# Fitting a minibinder to a haemolysin-type calcium-binding protein

The surface this binder covers is a mostly helical patch near the C-terminus of a bacterial haemolysin-type calcium binding-related domain-containing protein. A 74-residue minibinder lays a four-stranded sheet across it.

Target: MLNGGSGNDELDGGTGSDTLNGGLGSDLYRFARGGGQDVIVDTDSTVGNSGLLALAGDVSYDQLWFRHVGNDLVINIIGGTDSVAIRNWYSGSANHVEQIRSGDGKVLTDVNVDALVQAMSTMNAPVMGQTVLSSAVQTQLAPILAASWN

Starting binder: DEEKEARRMRRIALRMLKKKAKEIEERLKKEGYFVYIFNFQNGYALFFAYQKEKKKKSIVVLSPEGKITTFDLQ

The patch spans Val111 to Thr122 and Thr139 to Asn150. Residues numbered above 100 are the target's, and the rest are the binder's. Every structure and outcome here is a computer prediction, not a laboratory measurement.

A script picks the swaps, and each variant is built on and compared with the incumbent, the best design so far.

## F71V + D72Q

On strand 4, Phe71 rests against the target's Ala119, Gln140, Leu141 and Ile144, while Asp72 grazes Thr122. Does this variant weaken or strengthen the predicted association?

Result: It weakens it.

Val71 reaches only Ile144, and Gln72 finds no steady partner. Losing the broad aromatic ring is the likely cost, though the swaps are not separated.

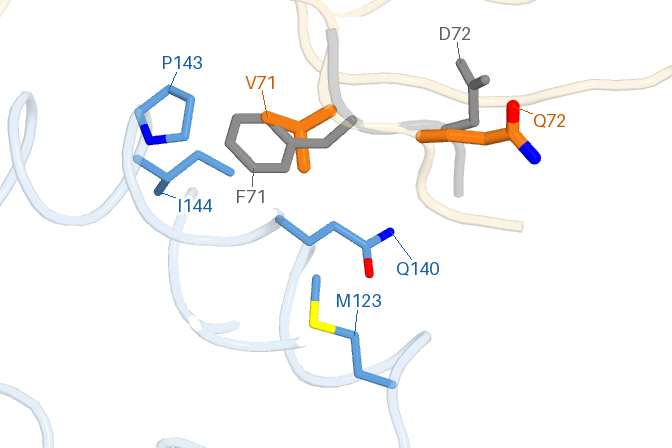
F71V + D72Q near Gln140, Pro143 and Ile144, with the old binder laid onto the new pose, old side chains gray, new ones orange and target residues blue. These views use one predicted model apiece and draw its polar contacts as dashes; the description keeps to bonds found in a majority of the models.

## L46T

Leu46, on strand 2, sits against Ile144 and Ala147. Is threonine predicted to improve on the incumbent?

Result: Yes, an improvement, and L46T is kept.

Thr46 only brushes those residues. Gln41 trades its hydrogen bond to Asn112 for contact with Asn150, and Phe38 leaves Ala115. A smaller side chain may let the sheet settle differently, but the contacts offer no clear explanation.

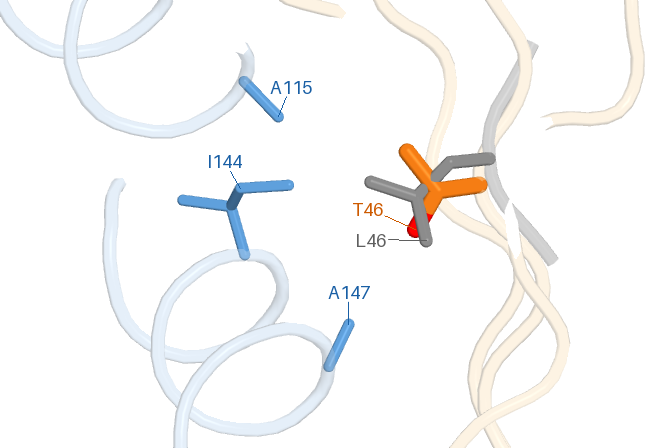
L46T beside Ala115, Ile144 and Ala147.

## Q41S + T69A

Gln41, on strand 1, hydrogen-bonds to the backbone of Ala147 and Ser148 and touches Asn150. Thr69, on strand 4, leans on Pro143. What's the likely effect?

Result: Likely a loss in binding.

Ser41 bonds to Asn112 and the Ala147 backbone but loses Ser148 and Asn150, suggesting that reach matters here. Ala69 still meets Pro143, although Tyr44 slips off it.

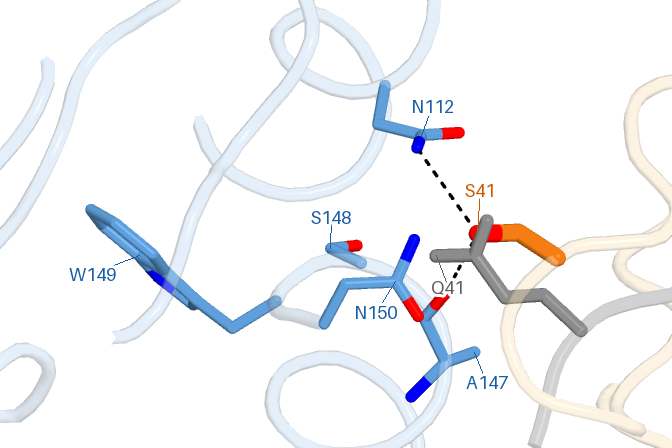
Q41S among Asn112, Ala147, Ser148 and Asn150.

## N42S + V61I + D72E

Asn42, in a loop, hydrogen-bonds to the backbone of Ala146 and Trp149. Val61, on strand 3, contacts Pro143 and Ile144, and Asp72 skims Thr122. Is the modelled association weaker or stronger?

Result: Much weaker.

No reliable bound arrangement emerges. Serine may be too short for the backbone bonds, or isoleucine may crowd the helix.

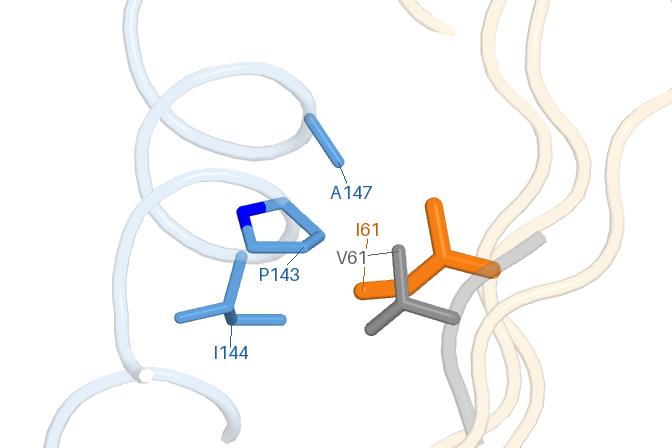
V61I next to Pro143, Ile144 and Ala147.

## Q41K

The incumbent's Gln41 engages Ala147, Ser148 and Asn150. Is lysine a predicted improvement?

Result: No, roughly equal, so glutamine stays.

Lys41 lies against Asn112 and hydrogen-bonds to Asn150 and the Ser148 backbone. One long hydrogen-bond donor seems able to replace another.

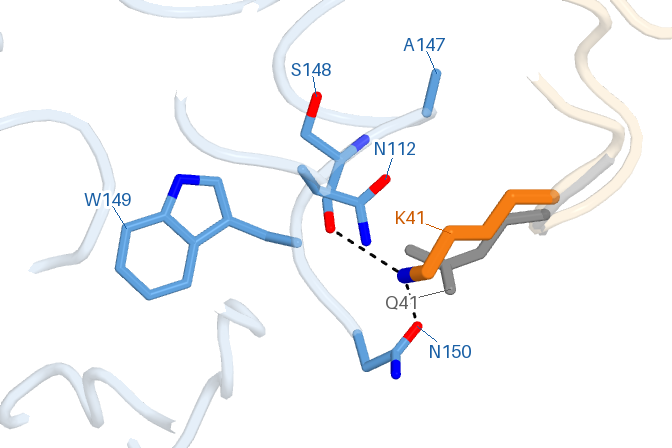
Q41K with Asn112, Ser148 and Asn150.

## I59L

Ile59, on strand 3, touches Ala115 and Gln118. What's the likely effect of leucine?

Result: Likely a gain in binding, and I59L joins the incumbent.

Leu59 covers Ala115 and Ala119, Phe48 picks up Gln118, and Gln41 lets go of Asn150. Leucine branches farther from the backbone, which may suit the shallow surface these alanines form.

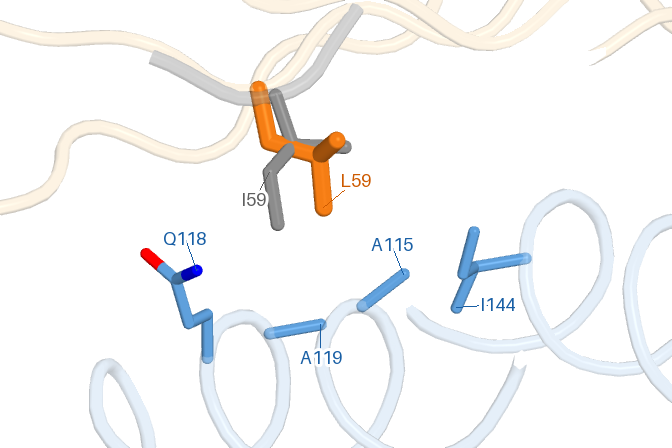
I59L facing Ala115, Gln118 and Ala119.

## K57T

Lys57, also on strand 3, makes glancing contact with Gln118. Does threonine weaken or strengthen the computed association?

Result: It does neither, and lysine remains.

Thr57 has no lasting target contact, and Phe48 loses Gln118. The lysine was probably contributing little.

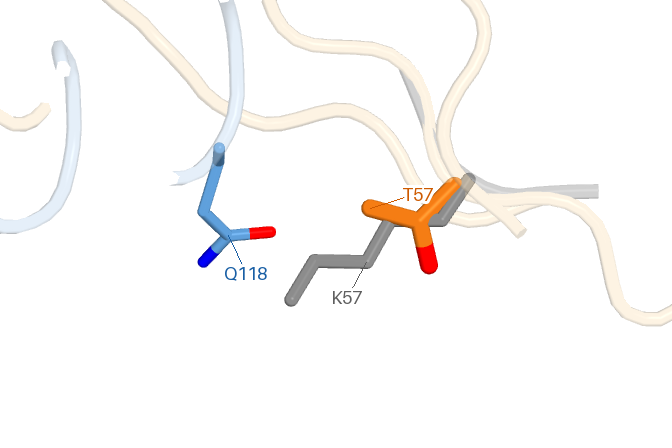
K57T near Gln118.

## F40Y

Phe40, on strand 1, has no regular partner on the target. Is tyrosine expected to beat the incumbent?

Result: No, they are about level, and Phe40 stays.

Tyr40 makes no steady contact either, so its added hydroxyl apparently has nothing on the target to bond with.

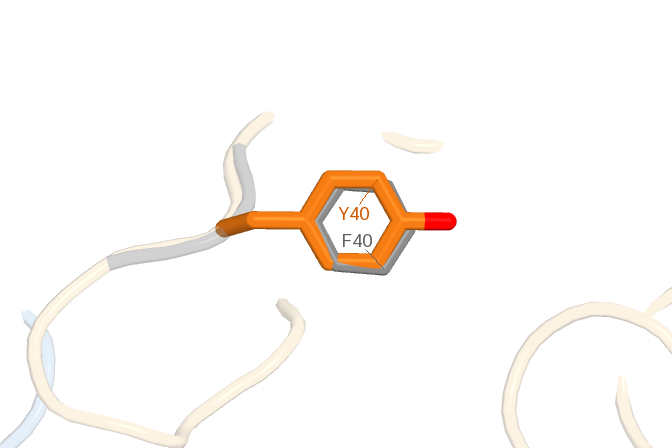
F40Y, with no target residue close enough to draw.

## N42A

Asn42 bonds to the backbone of Ala146 and Trp149, where the target's helix ends. What's the likely effect of alanine?

Result: Likely a loss in binding.

Ala42 merely brushes Ala146, and Thr70 loses its backbone hydrogen bond to Gln140. A methyl group cannot hydrogen-bond, so this lone swap suggests that the asparagine's amide anchors the loop.

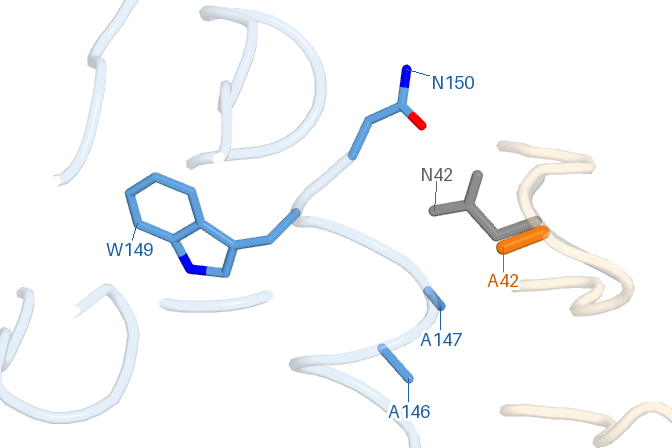
N42A beside Ala146 and Trp149.

## Y44F + L59H

Tyr44, on strand 2, lies across Pro143, Ala146 and Ala147, while Leu59 covers Ala115 and Ala119. Does the predicted association weaken or strengthen?

Result: It weakens sharply.

The binder cannot be placed with confidence. Polar histidine is plausibly a poor match for the alanines, but the missing tyrosine hydroxyl could also matter.

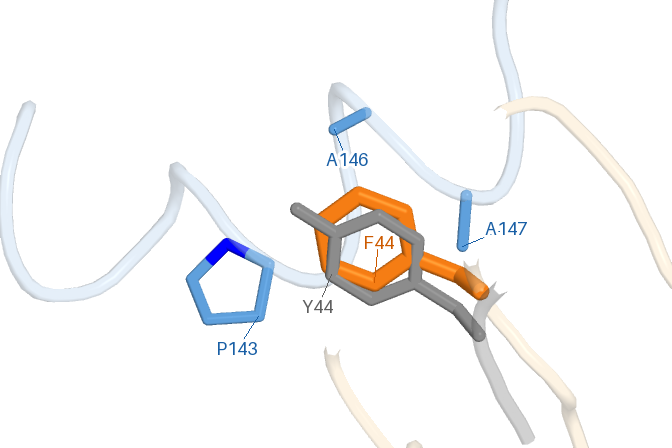
Y44F over Pro143, Ala146 and Ala147.

## N39H

Asn39, on strand 1, hydrogen-bonds to Asn112. Is histidine predicted to be a step forward?

Result: No, roughly equal, so the incumbent stands.

His39 preserves the bond, though Leu59 loses Ala115. Either polar side chain seems able to serve Asn112.

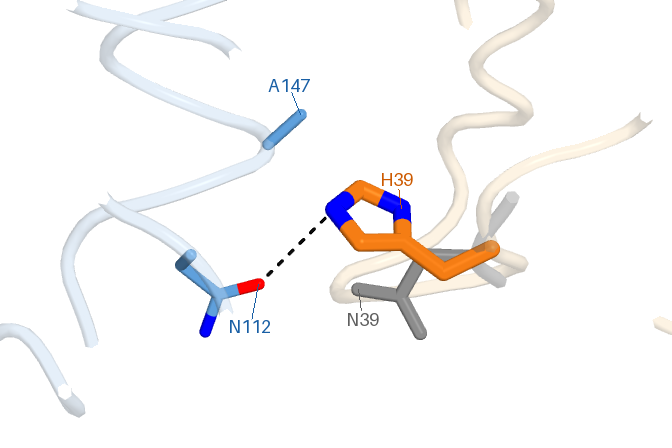
N39H near Asn112 and Ala147.

## Q41K + F47M

Gln41 bonds to the backbone of Ala147 and Ser148, while Phe47, on strand 2, has no steady target contact. What's the likely effect?

Result: Likely a gain in binding, and both swaps carry forward.

Lys41 rests on Asn112 and bonds to the Ser148 backbone. Asn42 adds a bond to the Ala147 backbone, and Phe48 replaces Leu59 on Ala115. Met47 stays clear of the target. Q41K alone was neutral before I59L, so the gain may reflect an indirect effect of Met47 or the combination.

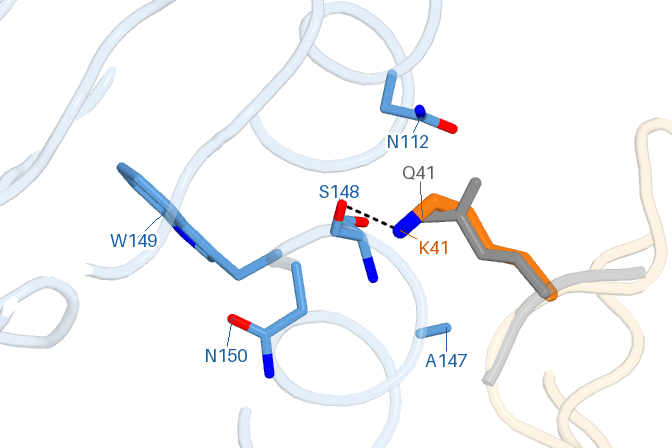
Q41K alongside Asn112, Ala147 and Ser148.

## F38I + V61S + L73F

Phe38, on strand 1, grazes Val111 and Asn112. Val61 sits on Pro143 and Ile144, and Leu73, in the tail, meets Gln118. Is the expected association weaker or stronger?

Result: Far weaker.

The prediction settles on no dependable complex. Serine would put a hydroxyl against a nonpolar patch, but any of these swaps could be responsible.

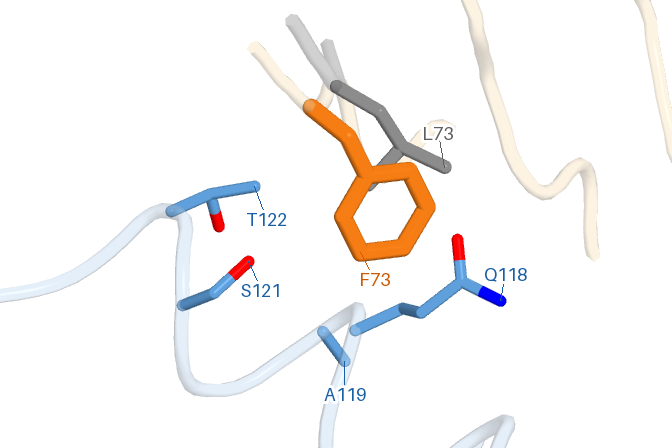
L73F near Gln118 and Thr122, with the variant laid onto the earlier design's pose.

## K57R + S58L + D72Q

In the incumbent, Lys57 and Ser58 on strand 3 lack steady target contacts, and Asp72 skims Thr122. Is this variant a predicted improvement?

Result: Yes, and all three swaps are adopted.

Arg57 hydrogen-bonds to Gln118, while Leu58 stays off the target and Gln72 still only skims Thr122. Arginine's long reach and guanidinium group offer a plausible explanation, though no variant tests it alone.

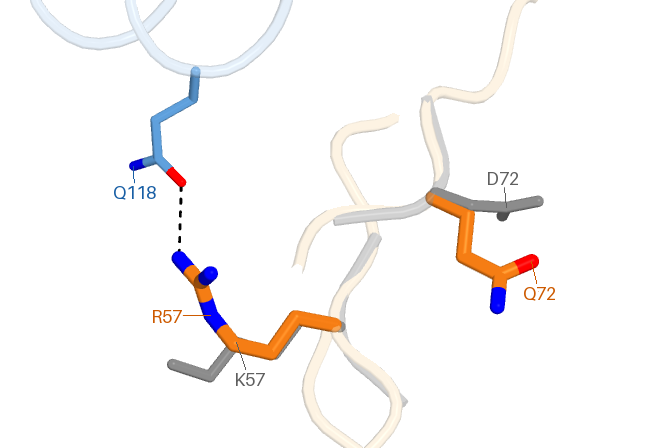
K57R + D72Q, shown with Gln118.

## N42E

Asn42 now bonds to Asn150 and the backbone of Ala146, Ala147 and Trp149. What's the likely effect of glutamate?

Result: Likely a large loss in binding.

Glu42 only grazes Ala146, and Lys41 comes off Asn112. Helix ends typically expose carbonyl oxygens, which welcome an amide donor. Like alanine, charged glutamate cannot donate, and it may also be repelled.

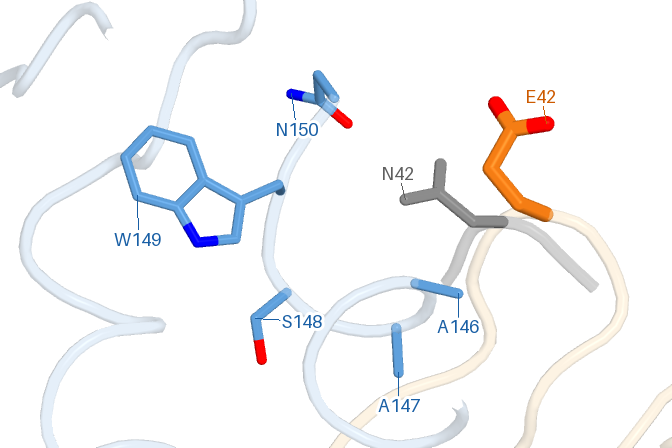
N42E by Ala146, Ala147, Trp149 and Asn150.

## F38W + N42V + T69M

Phe38 brushes Val111 and Asn112, Asn42 bonds around the helix end, and Thr69 touches Pro143. Does this variant weaken or strengthen the modelled association?

Result: It weakens it greatly.

No trustworthy binding position appears. Valine cannot make the asparagine's bonds, which fits the earlier losses there, though the bulkier tryptophan and methionine may contribute.

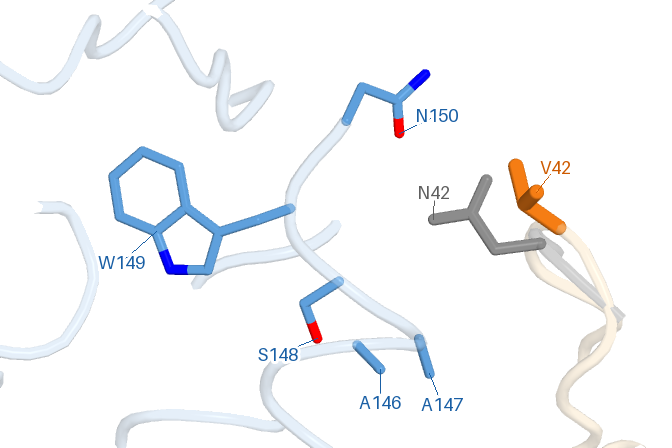
N42V near Ala146, Ala147 and Trp149, with the variant laid onto the earlier design's pose.

## Y44V + F48V + K67R

Tyr44 covers Pro143, Ala146 and Ala147, and Phe48, along the same strand, meets Ala115. Lys67, on strand 4, grazes Thr139. Is this predicted to improve on the incumbent?

Result: No, it is a big step backward.

The binder's placement becomes uncertain. Shrinking both aromatic rings probably removes too much packing surface, though the individual effects are unknown.

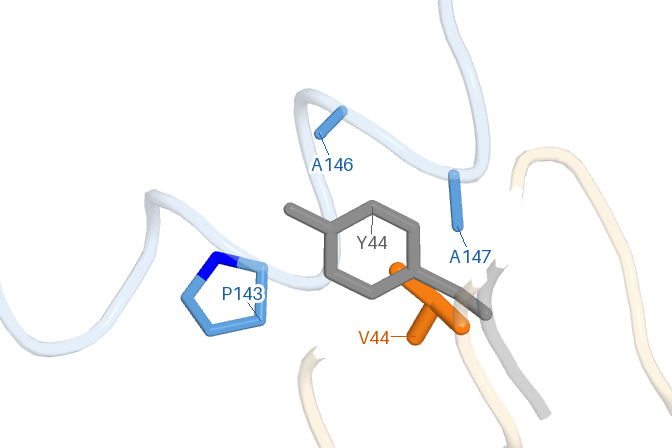
Y44V opposite Pro143, Ala146 and Ala147.

## K67Q

Lys67 makes only slight contact with Thr139. What's the likely effect of glutamine?

Result: Likely no real change in binding, so lysine stays.

Gln67 has no consistent partner, suggesting that this edge position matters little.

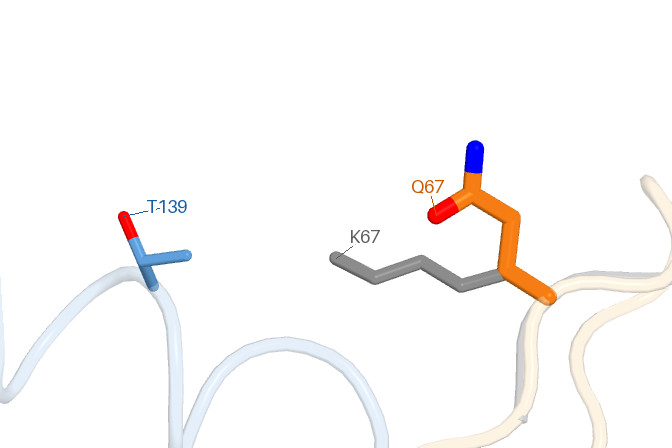
K67Q near Thr139.

## What this target wants

The best design carries Q41K + L46T + F47M + K57R + S58L + I59L + D72Q. It is predicted to be far better than the start, with a confidently modelled interface.

Final binder: DEEKEARRMRRIALRMLKKKAKEIEERLKKEGYFVYIFNFKNGYATMFAYQKEKKKRLLVVLSPEGKITTFQLQ

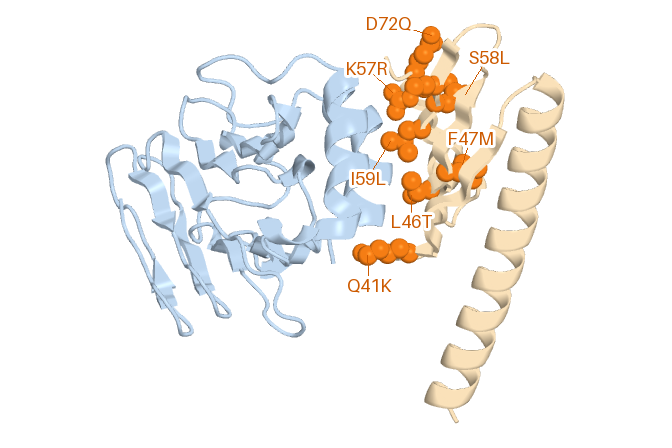
The final complex, with the target pale blue, the binder pale orange and side chains that differ from the start as orange spheres.

The predictions favor hydrogen-bond donors around the target's last helix end. Asn42 has the clearest support, since alanine and glutamate each do worse unaccompanied. Position 41 suits a long donor such as lysine or glutamine. Elsewhere on the rim, asparagine or histidine at 39 bonds to Asn112, and Arg57 reaches Gln118, though its individual value is untested.

Across the middle, they favor close nonpolar packing: Tyr44 and Val61 around Pro143, Phe48 on Ala115, Leu59 on Ala119, and Phe71 against Leu141 and Ile144. Thr69, the Thr70 backbone and Leu73 complete the interface. Bigger is not always better, as threonine beats leucine at 46, and the lone swaps at 40 and 67 change little.

Above all, the predictions argue against replacing Asn42. They also caution against shrinking the aromatics at 44, 48 and 71 or putting polar residues at 59 and 61, although that evidence comes from combined swaps.